The target is a VOC domain-containing protein. Its binding site combines a strand, the face of a helix and several neighboring loops.

Target sequence: MSRYFGPIMQNGYVVRDWRRAAEHWSEVLGVGPFFVMEHIVFSECSYRGRPSAIDMTVAIAYSGEHQIELVEQYDDAPSIYRDFLSNSPEGLQHVGALVDDLEAVIAARGWQERVVQRVVTAAGMRAAYVDTVSHGGTMIELIEKNDAMLSAFDYMKRAAREWNGERPIRISK

Starting minibinder, 72 residues: GFDDDEFALFLFMMFQLIARAAKKGKNKESKEEIEEILEMLEEMPEEKMSPKQRKMLEKVVKMAEKYLKEMS

Structure prediction before any mutation:
């Protein structure tokens, strides 16, 4: 685990078709079920210090304790996802870690100028995407712990442990 | 009773649906979507909820009511 932000617990992939990617992970790799938040809403979203209204879907499944996150952006709004696809194929864009205090970690590391994107979900979960590399690699997503969200993640983990291969894609109705 | 983790995911999804409806603006369709969600939440069997689950549900209900008030 990192001495600065603890264990990496998420791989974040940027894809051009989240359903096809989720079908690959579930049917070919046996990882599922995927929980899908279509057209996810952020109460706050900033890219390079300016508001950005990103239209995107997030699909999440667990492989043991490790979260697989698939992100498809539908629009051209400025984002780390648009940046990634402008010069890379679909693939691993970030790894994520859960932290107790997002701003404290950023401040302790002096990473303020390395934060490229910040979000707050409707339920109040906060995250920041940090570019710390000078050579190839991924961004680091620091995700502030939120009790309700952690319980939702625990449900997704249990669903994966109990999964028999049926209903690999689960969308909120 | 409701499983705690499943209930948390359900409420997270309800937050998203309410916020998505509110983002559409102050129109009749958006207001009706939020009212429908609020009605569904209010019809949930209280006897199947723990005190912790009821507090979590109350947060979602308060958000829906706040958006509806702002749309009035």
């Amino acid at each position: 685990m990192s001495r600065y932000f603890g264990p990496i617990m998420q791989n974040g992939y940027v894809v051009r078709d989240w359903r096809r990617a989720a079908e690959h992970w579930s049917e070919v790799l046996g990882v599922g079920p995927f929980f899908v938040m279509e057209h996810i809403v952020f109460s706050e979203c900033s890219y390079r210090g300016r508001p950005s209204a990103i239209d995107m879907t997030v699909a999440i499944a667990y492989s043991g304790e490790h979260q697989i996150e698939l992100v498809e952006q539908y629009d051209d709004a400025p984002s780390i996802y648009r940046d990634f696809l402008s010069n890379s194929p679909e693939g691993l864009q970030h790894v994520g870690a859960l932290v107790d205090d997002l701003e404290a970690v950023i401040a302790a590391r002096g990473w303020q100028e390395r934060v490229v994107q910040r979000v707050v979900t409707a339920a109040g979960m906060r995250a920041a995407y940090v570019d710390t590399v000078s050579h190839g690699g991924t961004m680091i997503e620091l995700i502030e712990k939120n009790d309700a969200m952690l319980s939702a993640f625990d449900y997704m983990k249990r669903a994966a442990r109990e999964w028999n291969g049926e209903r690999p894609i689960r969308i909120s109705k | 009773g409701f499983d705690d983790d499943e209930f948390a995911l359900f409420l997270f999804m309800m937050f998203q649906l309410i916020a998505r409806a509110a983002k559409k603006g102050k129109n009749k369709e958006s207001k009706e979507e939020i009212e429908e969600i609020l009605e569904m939440l209010e019809e949930m069997p209280e006897e199947k909820m723990s005190p912790k689950q009821r507090k979590m549900l109350e947060k979602v209900v308060k958000m829906a009511e706040k958006y509806l008030k702002e749309m009035s």

The binder's first helix lies against target residues F35 to V41, the loop at A122 and A123, the helix around Y155 and the tail at S172. Each trial makes replacements in the parent sequence, the best binder so far. All structures and changes in binding here are predicted, not measured.

## Trial 1: Q16N

Problem: Binder Q16 hydrogen-bonds to the backbone of target V41. Would Q16N make binding worse or better?

Solution: Better, by prediction, and it is kept. N16 retains the bond and also rests against target M37 and I40. The shorter amide probably fits more snugly here.

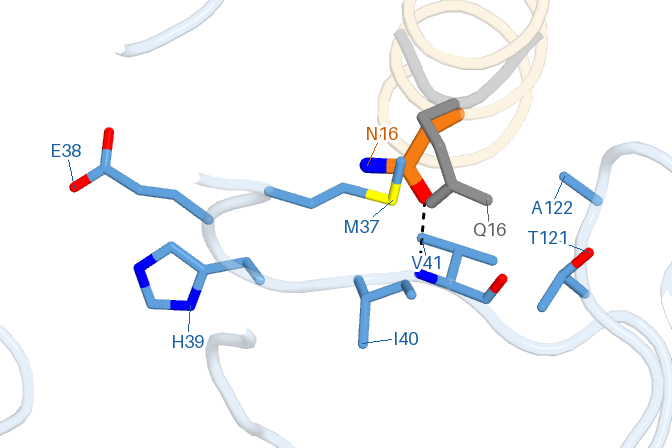
Q16N, with the old side chain gray, the new one orange and target residues, including M37, I40 and V41, blue. Only one of the repeated predictions is pictured each time, with dashes for its possible hydrogen bonds; the text counts only contacts that most of the models share.

## Trial 2: R20Y

Problem: Binder R20 touches target H39 and V41 and hydrogen-bonds to the E38 backbone. What's the verdict on R20Y?

Solution: Favorable: stronger predicted binding, so Y20 stays. It still touches H39 and V41, while binder N16 picks up the bond to E38. A ring may cover this loop better than a flexible chain.

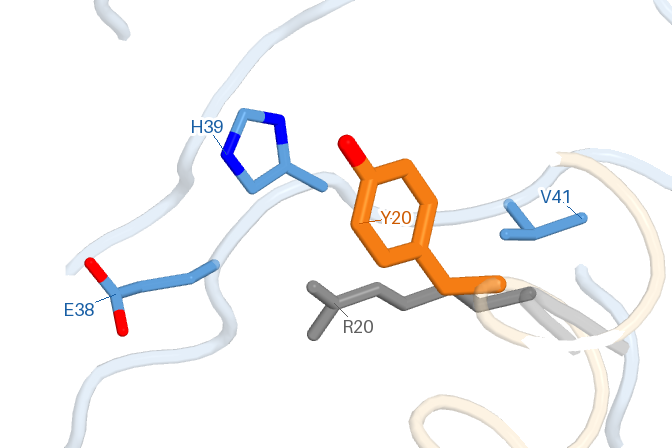
R20Y beside target E38, H39 and V41.

## Trial 3: N16I and L17E

Problem: Binder N16 bonds to the target backbone at E38, H39 and V41, while L17 grazes target S172 and K173. Is binding enhanced by N16I with L17E?

Solution: No, predicted binding is greatly diminished, and the parent sequence stands. No reliable placement emerges. Isoleucine cannot make the amide's hydrogen bonds, a plausible cause, though L17E may contribute.

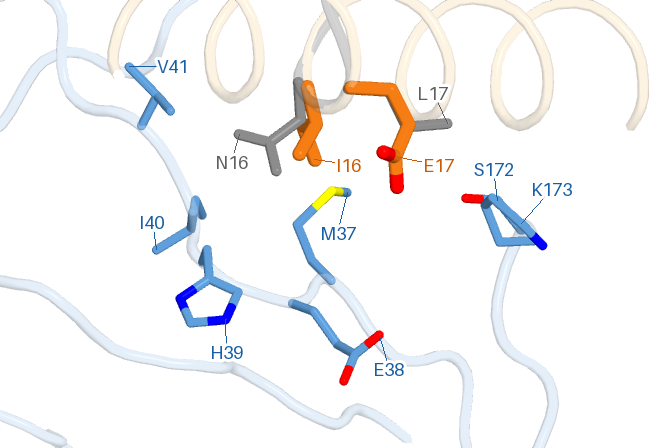
N16I and L17E laid onto the parent's pose, near target E38, V41 and K173.

## Trial 4: E6R, M13A, N16V and Y20W

Problem: Binder E6 hydrogen-bonds to target Y155, M13 touches target F35 and S172, and N16 and Y20 hold the target's V41 loop. What happens with E6R, M13A, N16V and Y20W?

Solution: Binding is expected to deteriorate sharply, and none is kept. The binder's position becomes uncertain. Losing the N16 amide is again a suspect, but the four effects cannot be separated.

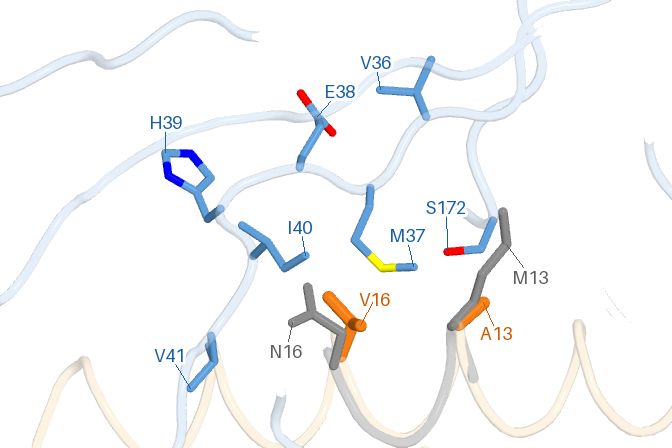
N16V and M13A laid onto the parent's pose, near target M37, V41 and S172.

## Trial 5: D3G and Y20F

Problem: Binder D3, in the opening loop, forms a salt bridge with target R158, and Y20 lies on target H39 and V41. Would D3G with Y20F make binding worse or better?

Solution: Far worse, as modelled, so both are dropped. F20 keeps the ring's contacts, but G3 has no stable partner. The lost salt bridge is the likelier cause, although the missing hydroxyl may matter too.

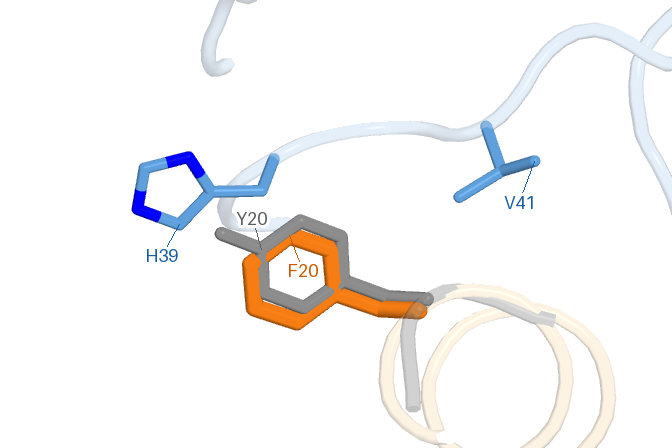
Y20F beside target H39 and V41.

## Trial 6: L9I and F12Y

Problem: Binder L9 sits among target F35, A152, Y155 and M156, and F12 meets target M37 and A123. What's the verdict on L9I with F12Y?

Solution: Unfavorable: much weaker predicted binding, and neither stays. There is no dependable structure to explain why. Branching near the backbone or an added hydroxyl might fit these largely nonpolar surfaces poorly.

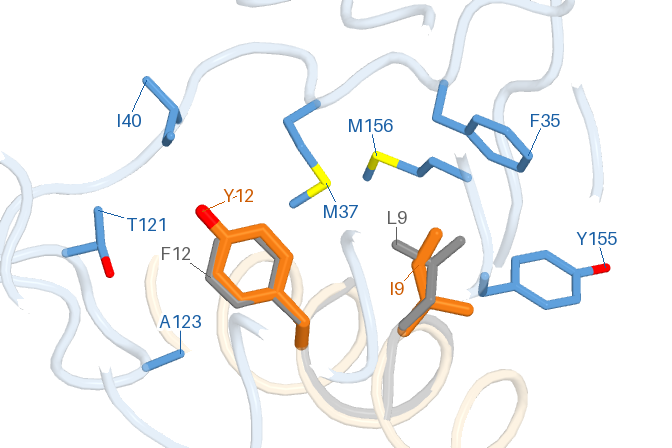
L9I and F12Y among target F35, M37, A123 and Y155.

## Trial 7: F15Y, L17M, A19G and Y20L

Problem: Binder F15 touches target A123, L17 skims the target's tail, and A19 and Y20 both meet target V41. Do F15Y, L17M, A19G and Y20L enhance binding?

Solution: No, computed binding is greatly diminished, and the set is discarded. The binder cannot be placed with confidence. Glycine may loosen the helix and leucine may cover the loop less well, but neither is tested alone.

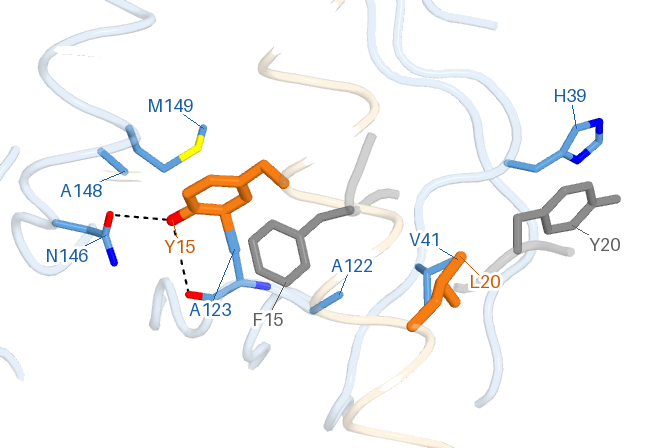
F15Y and Y20L near target H39, V41, A122 and A123.

## Trial 8: L9Y and F15Y

Problem: Binder L9 occupies the pocket lined by target F35, A152, Y155 and M156, and F15 leans on target A123. What happens with L9Y and F15Y?

Solution: Predicted binding improves, and both enter the parent sequence. Y9 keeps the same neighbors, and Y15 also reaches target A122, though binder M13 leaves target F35. Fuller packing by either tyrosine could account for the gain.

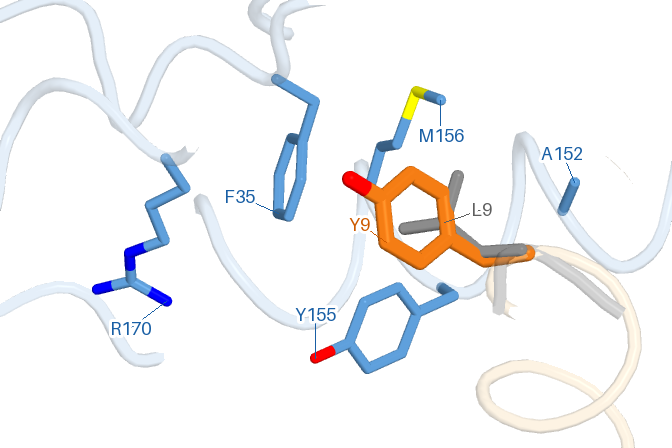
L9Y among target F35, A152, Y155 and M156.

## Trial 9: K52M

Problem: K52, on the binder's third helix, makes no lasting contact with the target. Would K52M make binding worse or better?

Solution: Neither: the prediction is about the same, and K52 stays. Methionine finds no partner either, presumably because this position lies outside the interface.

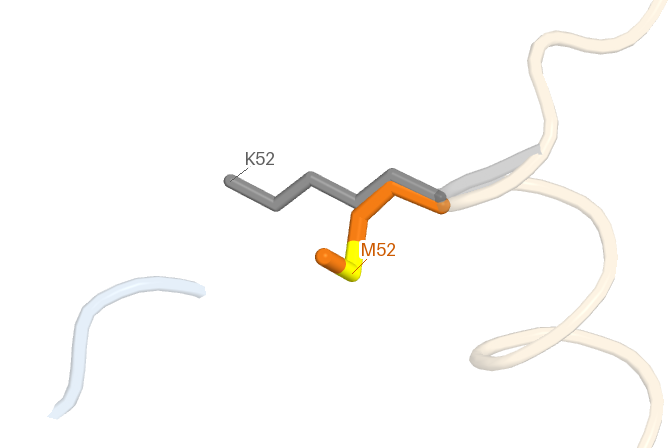
K52M, with no target residue near enough to draw.

## Trial 10: D5E, E6N, Y9L and Y15V

Problem: Binder D5 pairs with target R158 close to the like-charged D154. Binder E6 touches target Y155, Y9 fills the pocket, and Y15 covers target A122 and A123. What's the verdict on D5E, E6N, Y9L and Y15V?

Solution: Unfavorable: weaker modelled binding, so the parent sequence holds. All four positions keep their partners, while binder M13 loses target M37. The contacts explain little, although smaller side chains at 9 and 15 may pack less fully.

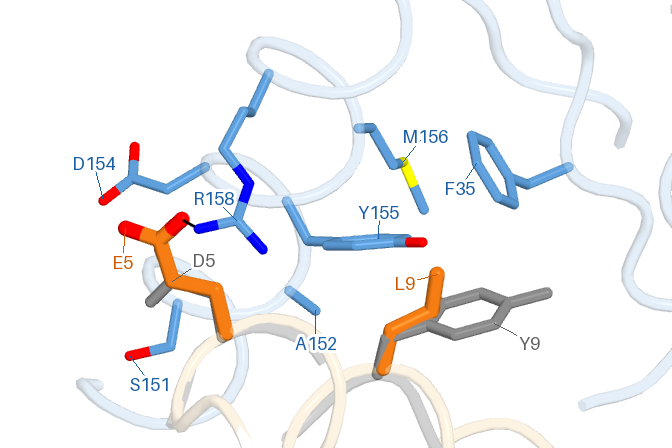
D5E and Y9L near target F35, D154, Y155 and R158.

## Trial 11: E6P

Problem: E6, early in the binder's first helix, rests on target Y155. Is binding enhanced by E6P?

Solution: No, it is predicted to diminish, and proline is rejected. P6 still touches Y155, so the cost may come from proline's constraint on the helical backbone.

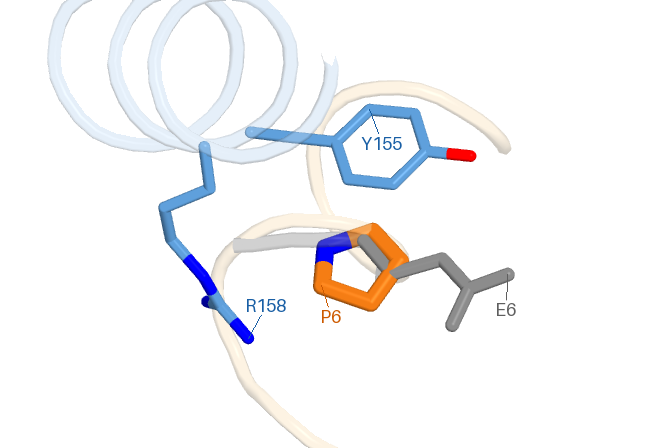
E6P beside target Y155 and R158.

## Trial 12: E6K, F12L, M13Q and L17K

Problem: Binder E6 touches target Y155, and F12 now meets target A123, A148 and M149. Binder M13 contacts target M37 and S172, the latter just brushed by L17. What happens with E6K, F12L, M13Q and L17K?

Solution: Binding is expected to improve, and all four carry forward. K6 keeps Y155, while L12 retains only A148. Q13 hydrogen-bonds to the target backbone at V36, and K17 does so at S172 while lying against target K173. These bonds plausibly help, but no replacement can take sole credit.

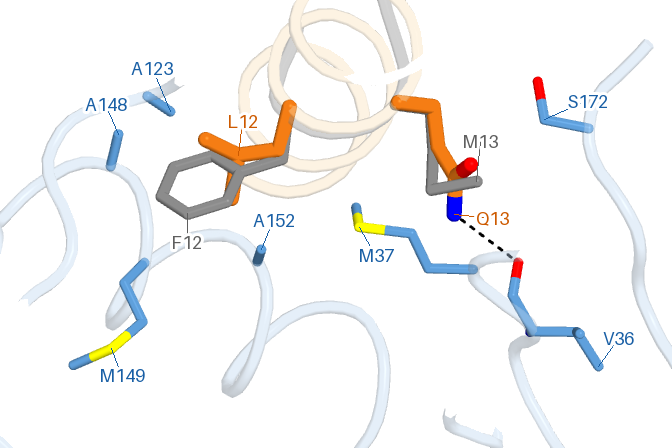
F12L and M13Q near target V36, M37, A148 and S172.

## Trial 13: D3L and L12A

Problem: Binder D3 pairs with target R158, and L12 touches target A148. Would D3L with L12A make binding worse or better?

Solution: Worse, by prediction, and neither is adopted. L3 has no stable contact, and A12 only grazes target M37. Binder F2 now meets target Y155 and R158, apparently without making up for the lost salt bridge and packing.

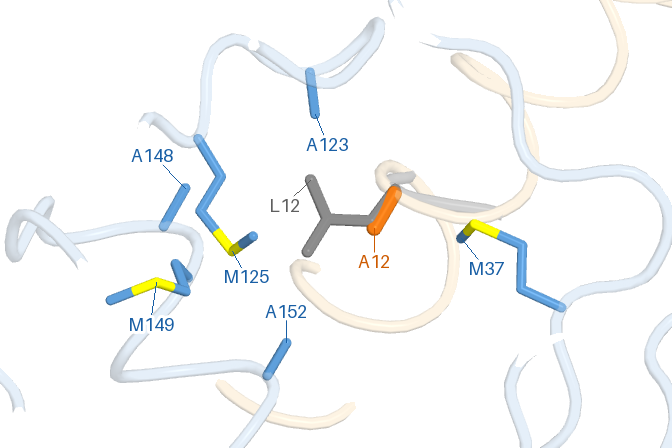
L12A near target M37, A123 and A148.

## Trial 14: Y9K

Problem: Binder Y9 nestles among target F35, A152, Y155 and M156. What's the verdict on Y9K?

Solution: Unfavorable: far weaker computed binding, so tyrosine remains. K9 keeps those neighbors and even adds a hydrogen bond to target S172. Putting a charge in place of a ring in a nonpolar pocket probably costs much more than that bond returns.

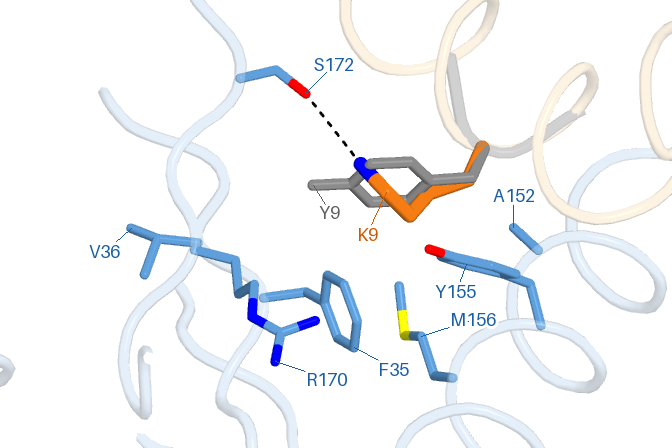
Y9K among target F35, Y155, M156 and S172.

## Trial 15: N16D

Problem: Binder N16 lies against target M37 and I40 and bonds to the backbone of E38, H39 and V41. Is binding enhanced by N16D?

Solution: No, predicted binding is diminished, and N16 stays. D16 loses those bonds and only brushes target M37, I40 and A122. Aspartate has a similar shape but is charged and cannot donate hydrogen bonds to backbone carbonyls, which likely explains the loss.

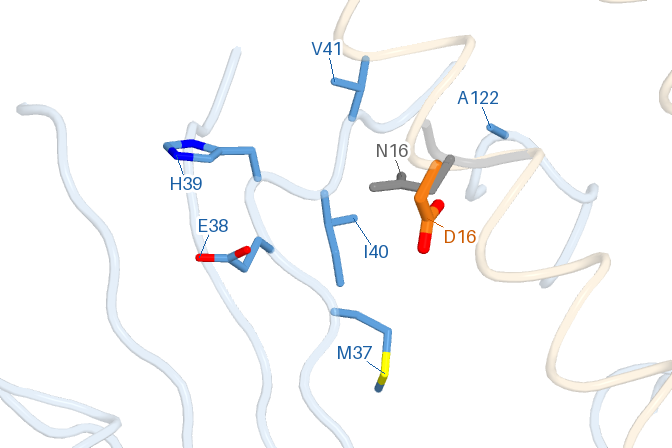
N16D beside target M37, E38, H39, I40 and V41.

## What this target wants

The best design comes from trial 12 and is predicted to bind far better than the start, with a confidently modelled interface. It carries E6K, L9Y, F12L, M13Q, F15Y, Q16N, L17K and R20Y.

Final sequence: GFDDDKFAYFLLQMYNKIAYAAKKGKNKESKEEIEEILEMLEEMPEEKMSPKQRKMLEKVVKMAEKYLKEMS

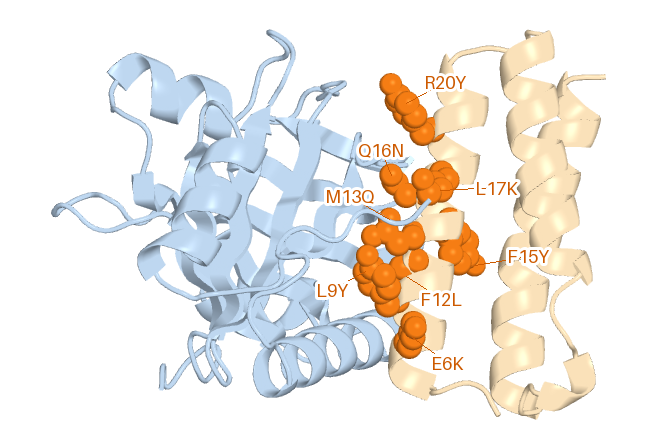
The final complex, with the target pale blue, the binder pale orange and side chains that differ from the start as orange spheres.

The predictions favor a binder helix that combines nonpolar packing with hydrogen bonds to the target's backbone. Single replacements give the clearest evidence: asparagine at binder position 16 for the target's E38 to V41 stretch, tyrosine at 20 over target H39 and V41, and tyrosine rather than lysine at 9 in the pocket by target F35 and Y155.

Grouped replacements give more tentative support to aspartate at binder position 3 opposite target R158, tyrosine at 15 by target A123, and glutamine at 13 and lysine at 17 for the target backbone at V36 and S172. Leucine is accommodated at 12. Binder D5 also pairs with R158, though only acidic residues are tried there.

The predictions argue against lysine at 9, aspartate at 16 and proline at 6. Less directly, they disfavor branched nonpolar residues at 16, removing the acid at 3 and shrinking 12 to alanine. Overall, they reward side chains whose chemistry suits their surroundings, which an extra contact alone does not guarantee.